Target, a bacterial PTS sugar transporter subunit IIA: MRLAELLSPKQIKVPLQNRQKIEVIEELIDVLVAARQITDKTKALNAVLEREKIMTTGVGDGVAIPHGRIDKLTKVVASLGISGHDIDFDAIDGKPVRIVFLILAPSNEIGPHLKALSRVSRLLSKDSLREKLLGAKTPHQAFQILEAEEKEYFQ

Starting binder, a 78-residue minibinder: MSKVKEYDLNPDLTVKKRKIGDVIEFEVFDKESGKKVLTLRIYKDDNVSVEVTDSKYSDERKALLVLEEVIVKYYPRQ

The site is mostly helical. On the target, Ile110, Leu114 and Leu117 offer a nonpolar surface beside Lys115, Ser118, Arg119 and Arg122, with Arg51, Met55, Val59, His67 and Arg69 nearby. The binder meets it with its helix and the strand and loop around residues 42 to 48. All structures and effects on binding here come from prediction, and none is measured. Each mutant is compared with the parent, the best design so far.

Introducing Asn47 to Ser into the binder raises its predicted affinity. This strand position gives up a hydrogen bond to target Lys115 but still rests against it, and binder Asp45 gains a salt bridge to that lysine. The smaller serine may leave room for the charge pair. This mutant becomes the parent.

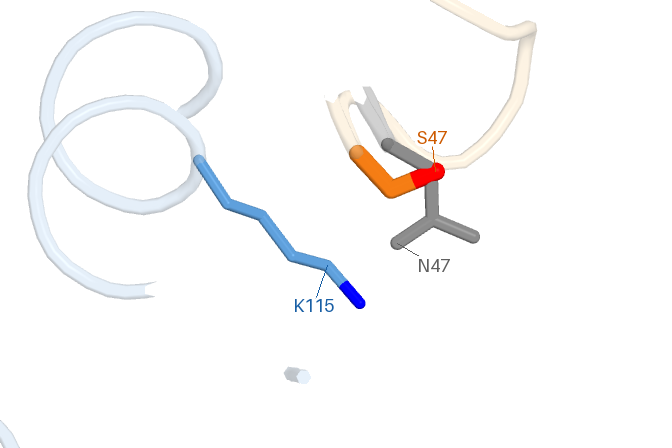
Asn47 to Ser beside target Lys115, with the old side chain gray, the new one orange and target residues blue. These views use one predicted model apiece and draw its polar contacts as dashes; only those that persist from model to model count as bonds in the text.

With Ile71 changed to Val, the binder is predicted to bind much less readily. In the binder helix, isoleucine lies against target Leu114, Leu117 and Ser118. Valine, one carbon shorter, no longer reaches Leu114, and the salt bridge from binder Asp45 also disappears. The nonpolar patch seems to need the longer side chain.

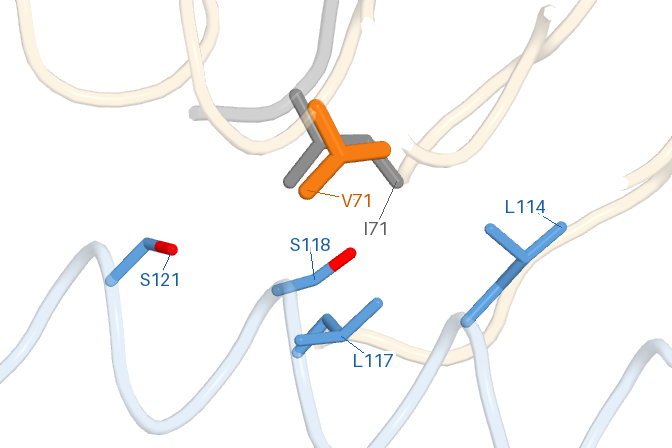
Ile71 to Val, with target Leu114, Leu117, Ser118 and Ser121.

Following Glu60 to Asn and Tyr75 to Lys, the complex shows severely impaired predicted binding, with no reliable placement of the binder. In the parent, Glu60 pairs with target Arg69, and Tyr75 covers target Ser118 and Arg122. Removing an acid and adding a base could both be costly on this positive surface, but their effects cannot be separated.

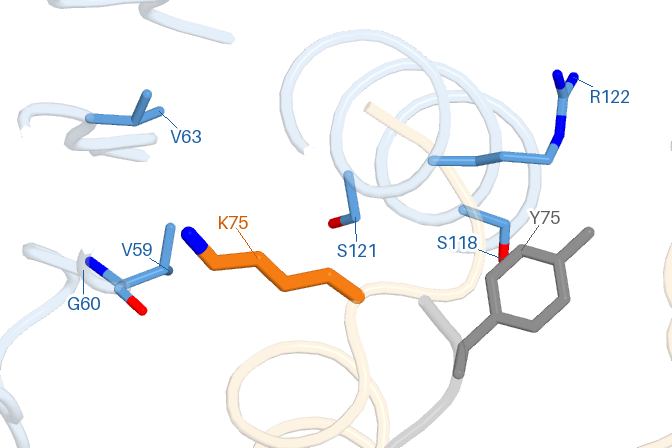
Tyr75 to Lys, superimposed on the parent's pose, near target Val59, Ser118, Ser121 and Arg122.

The outcome of Val72 to Leu is a predicted gain in binding. Both side chains reach from the helix to target Val59 and Leu117, and a few contacts elsewhere are lost, so the contacts alone do not explain it. Leucine may fill the space better, and it generally suits a helix more than valine does. Leu72 joins Ser47 in the parent.

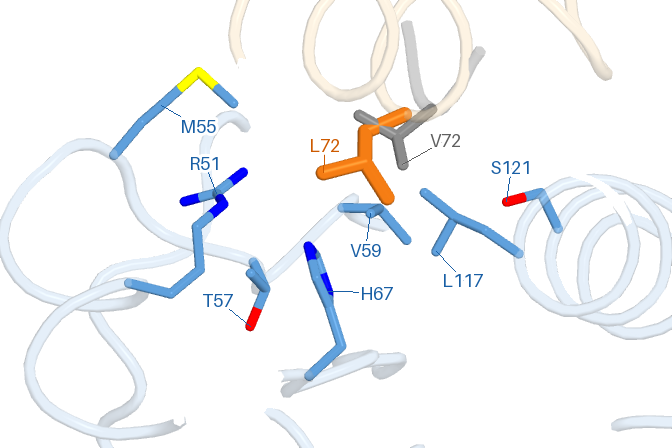
Val72 to Leu, with target Met55, Thr57, Val59 and Leu117.

Introducing Asp46 to Gly lowers the predicted affinity. From the binder strand, aspartate forms salt bridges with target Arg119 and Arg122. Glycine only grazes target Lys115, Arg119 and Phe154, and the missing charge is the likely cost.

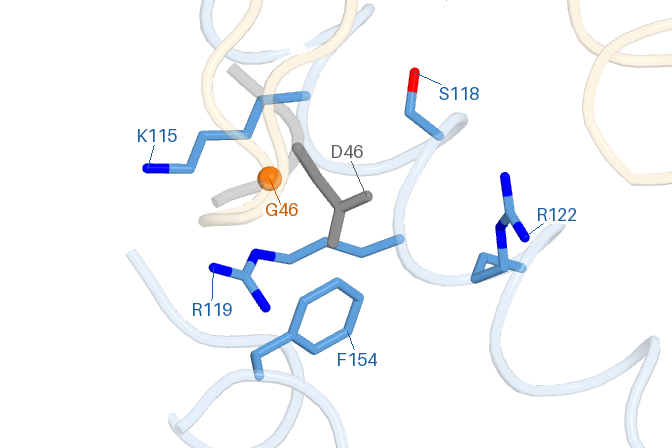
Asp46 to Gly, with target Lys115, Arg119, Arg122 and Phe154.

Carrying Ile71 to His, the binder is expected to bind far less readily. Histidine retains contact with target Leu114 and Leu117 and even adds a hydrogen bond to target Ser118, while binder Ile42, Ser47 and Glu68 lose some packing. A flat, polar ring is probably a poor match for the leucines.

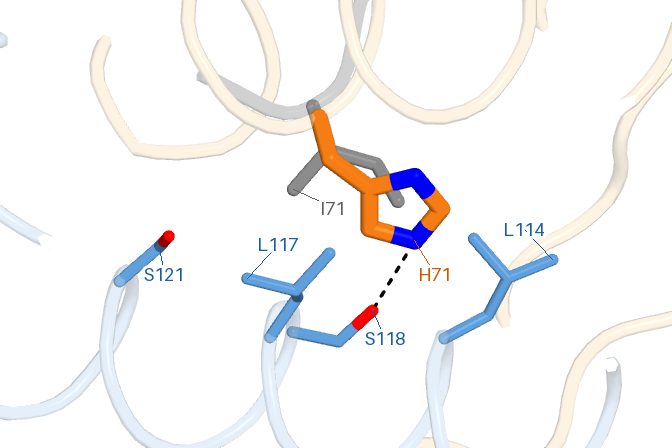
Ile71 to His, with target Leu114, Leu117, Ser118 and Ser121.

After Ser47 to Lys together with Ile71 to His, modelled binding is badly impaired and the pose is uncertain. Lys47 would put a positive charge next to target Lys115. However, His71 alone already gives a large loss, so this says little about the lysine.

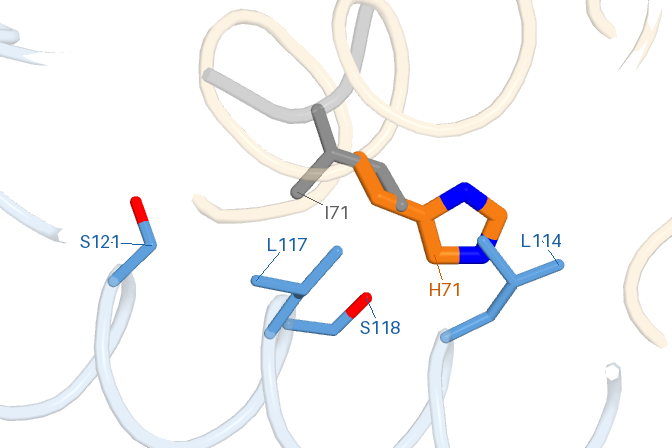
Ile71 to His in the double mutant, with target Leu114, Leu117 and Ser118.

The outcome of Ile71 to Ser is a large predicted loss of binding. No dependable pose emerges. A small hydroxyl side chain presumably cannot replace the hydrocarbon that covers target Leu114 and Leu117.

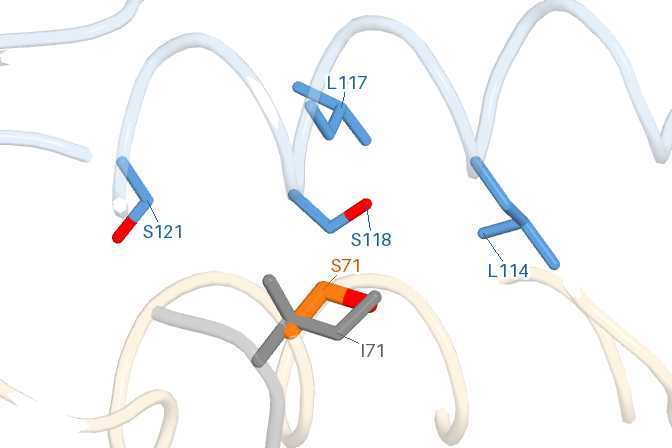
Ile71 to Ser, with target Leu114, Leu117, Ser118 and Ser121.

Introducing Ile71 to Trp sharply lowers the computed affinity, again leaving the binder's position unresolved. Tryptophan has ample nonpolar surface but may be too bulky for the space against target Leu114 and Leu117. Shape appears to matter as well as hydrophobicity.

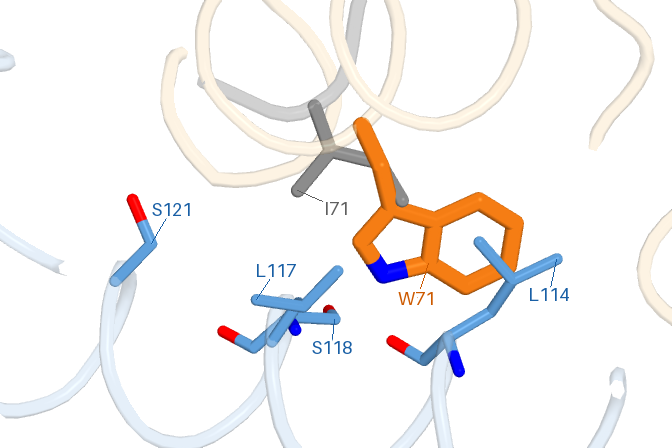
Ile71 to Trp, with target Leu114, Leu117, Ser118 and Ser121.

With Glu69 changed to Asp, the binder is predicted to bind about as before. This helix position trades packing against target Met55 for a salt bridge with target Arg51. The changes may offset one another, and the parent keeps Glu69.

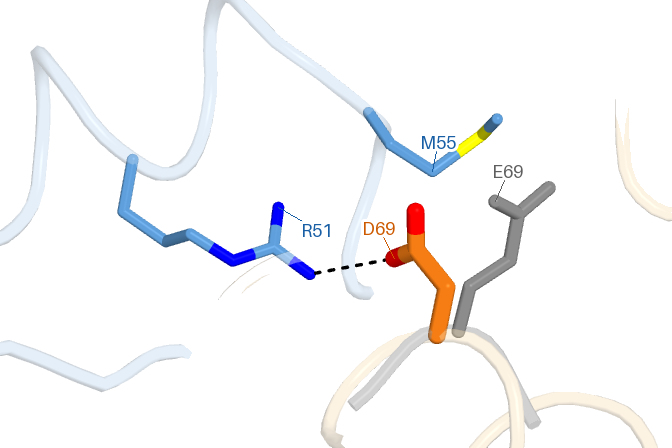
Glu69 to Asp, with target Arg51 and Met55.

Following Asp46 to Tyr and Glu68 to Phe, predicted binding is greatly impaired, and no convincing complex forms. Asp46 normally pairs with target Arg119 and Arg122. Glu68, in the helix, pairs with target Arg51 and hydrogen-bonds to target His67 and His113. Aromatic rings cannot reproduce these charge pairs, though each mutation's share of the loss is unknown.

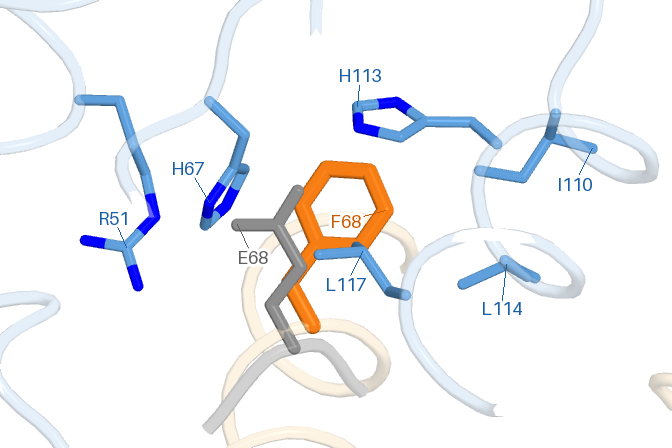
Glu68 to Phe, with target Arg51, His67, His113 and Leu117.

The outcome of Asp46 to Asn is a large loss of predicted binding. Asparagine is nearly the same size and touches target Arg119 and Phe154, but the salt bridges to target Arg119 and Arg122 are gone. As with glycine, this points to the charge. The contacts do not reveal why asparagine fares worse than glycine.

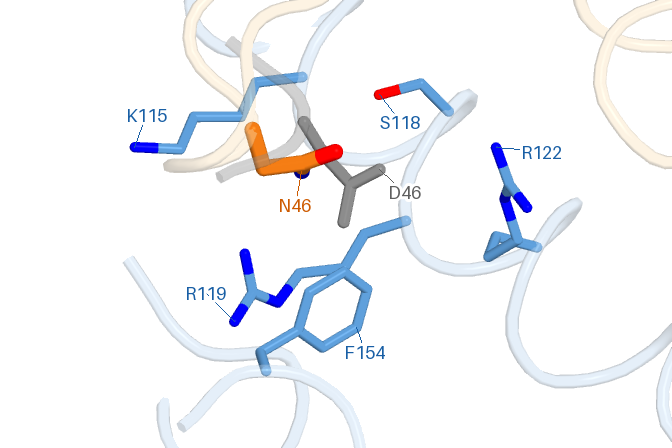
Asp46 to Asn, with target Arg119, Arg122 and Phe154.

Introducing Ile71 to Ala greatly lowers the expected affinity. Alanine touches only target Ser118 and loses target Leu114 and Leu117, while binder Asp45 loses its backbone hydrogen bond to target Arg119. Alanine suits helices well, so the likelier problem is the unfilled space.

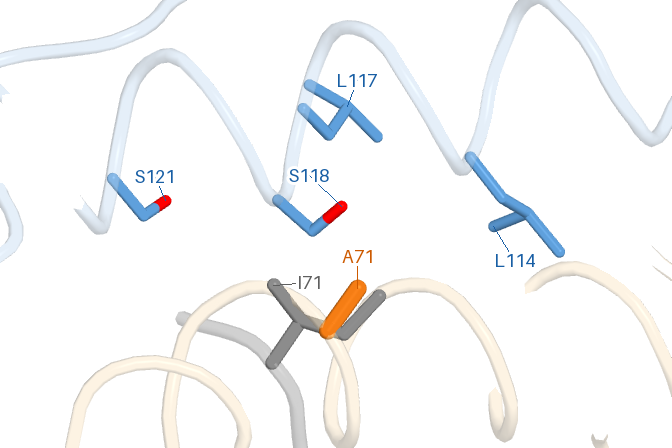
Ile71 to Ala, with target Leu114, Leu117, Ser118 and Ser121.

Bearing Leu65 to Ile and Tyr75 to Lys, the binder is predicted to bind much less readily. Position 65 still meets target Ile54. Lys75 hydrogen-bonds to the backbone of target Val59, abandoning the tyrosine's packing against target Ser118 and Arg122 and its hydrogen bond to that arginine. Both mutants containing Lys75 fare poorly, which casts suspicion on it, although neither isolates it.

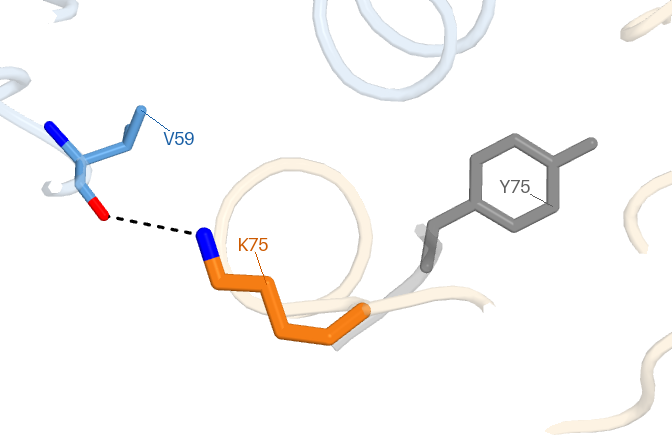
Tyr75 to Lys beside target Val59, with the parent superimposed on the mutant's pose.

Following Arg61 to Lys and Pro76 to Ala, the complex shows improved predicted binding. Binder position 61 makes no persistent target contact with either residue. Pro76 lies against target Ser121 and Ser125, whereas Ala76 meets target Val59, and salt bridges return from binder Asp45 to target Lys115 and binder Glu60 to target Arg69. Removing proline may let the end of the helix settle, but neither mutation is tested alone. Both pass into the parent.

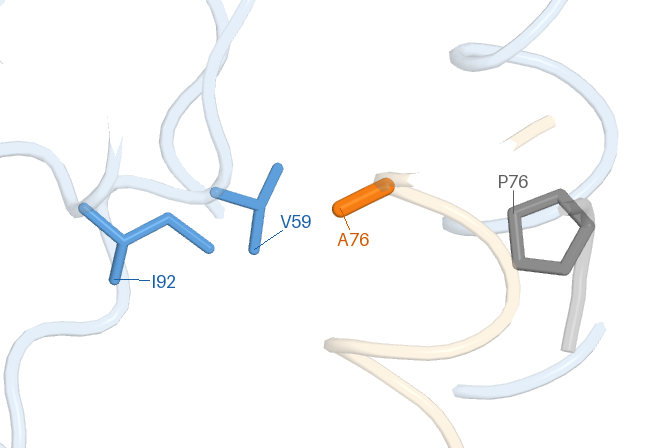
Pro76 to Ala near target Val59 and Ile92, with the parent superimposed on the mutant's pose.

The outcome of Glu68 to Thr is a predicted loss of binding. Threonine still touches target His67 and Leu117, but the salt bridge to target Arg51 becomes a plain hydrogen bond, and the hydrogen bonds to target His67 and His113 vanish. Glutamate's reach and charge both seem useful.

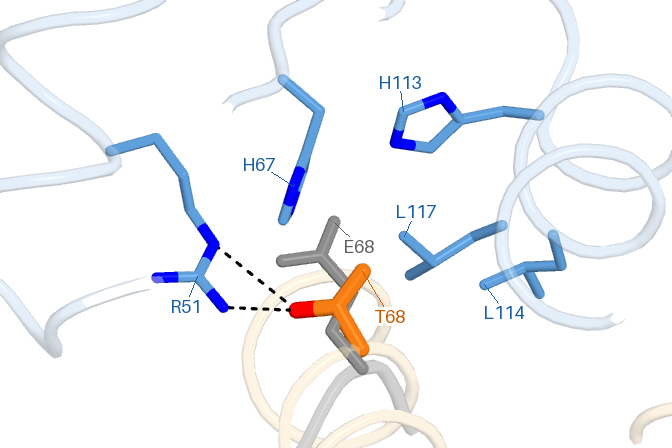
Glu68 to Thr, with target Arg51, His67, His113 and Leu117.

Introducing Val48 to Ser leaves the predicted affinity about the same. Valine packs against target Leu114 from the strand, while serine only brushes it. This contact appears less important than the one from binder Ile71. The parent keeps Val48.

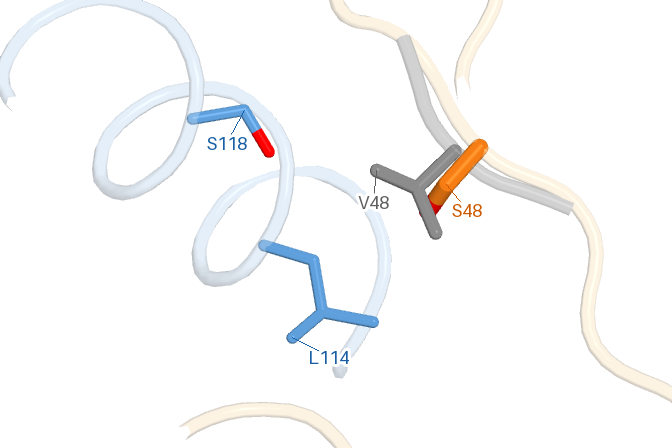
Val48 to Ser, with target Leu114 and Ser118.

The best design carries Asn47 to Ser, Arg61 to Lys, Val72 to Leu and Pro76 to Ala. Its predicted binding is far better than that of the start, and its interface is modelled with confidence.

Final sequence: MSKVKEYDLNPDLTVKKRKIGDVIEFEVFDKESGKKVLTLRIYKDDSVSVEVTDSKYSDEKKALLVLEEVILKYYARQ

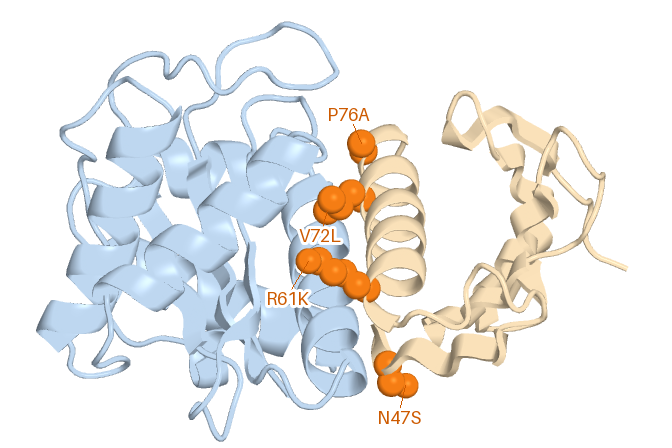
The final complex, with the target pale blue, the binder pale orange and side chains that differ from the start as orange spheres.

For this target, the predictions favor a closely fitted nonpolar helix face bordered by acids. Binder position 71 wants isoleucine against target Leu114 and Leu117, since the smaller, polar and aromatic replacements tried all lose heavily. Leucine is preferred to valine at 72, against target Val59 and Leu117. Binder Asp46 should keep its charge for target Arg119 and Arg122, and binder Glu68 its charge and length for target Arg51, His67 and His113.

The predictions also favor serine over asparagine at binder position 47, beside target Lys115. On evidence from paired mutations only, they support Ala76 with Lys61, and keeping Glu60 and Tyr75. There is some freedom at binder positions 48 and 69, which tolerate serine and aspartate respectively. The changes to avoid are altering the fit at 71, neutralizing the acids at 46 and 68 and, more tentatively, placing lysine at 75.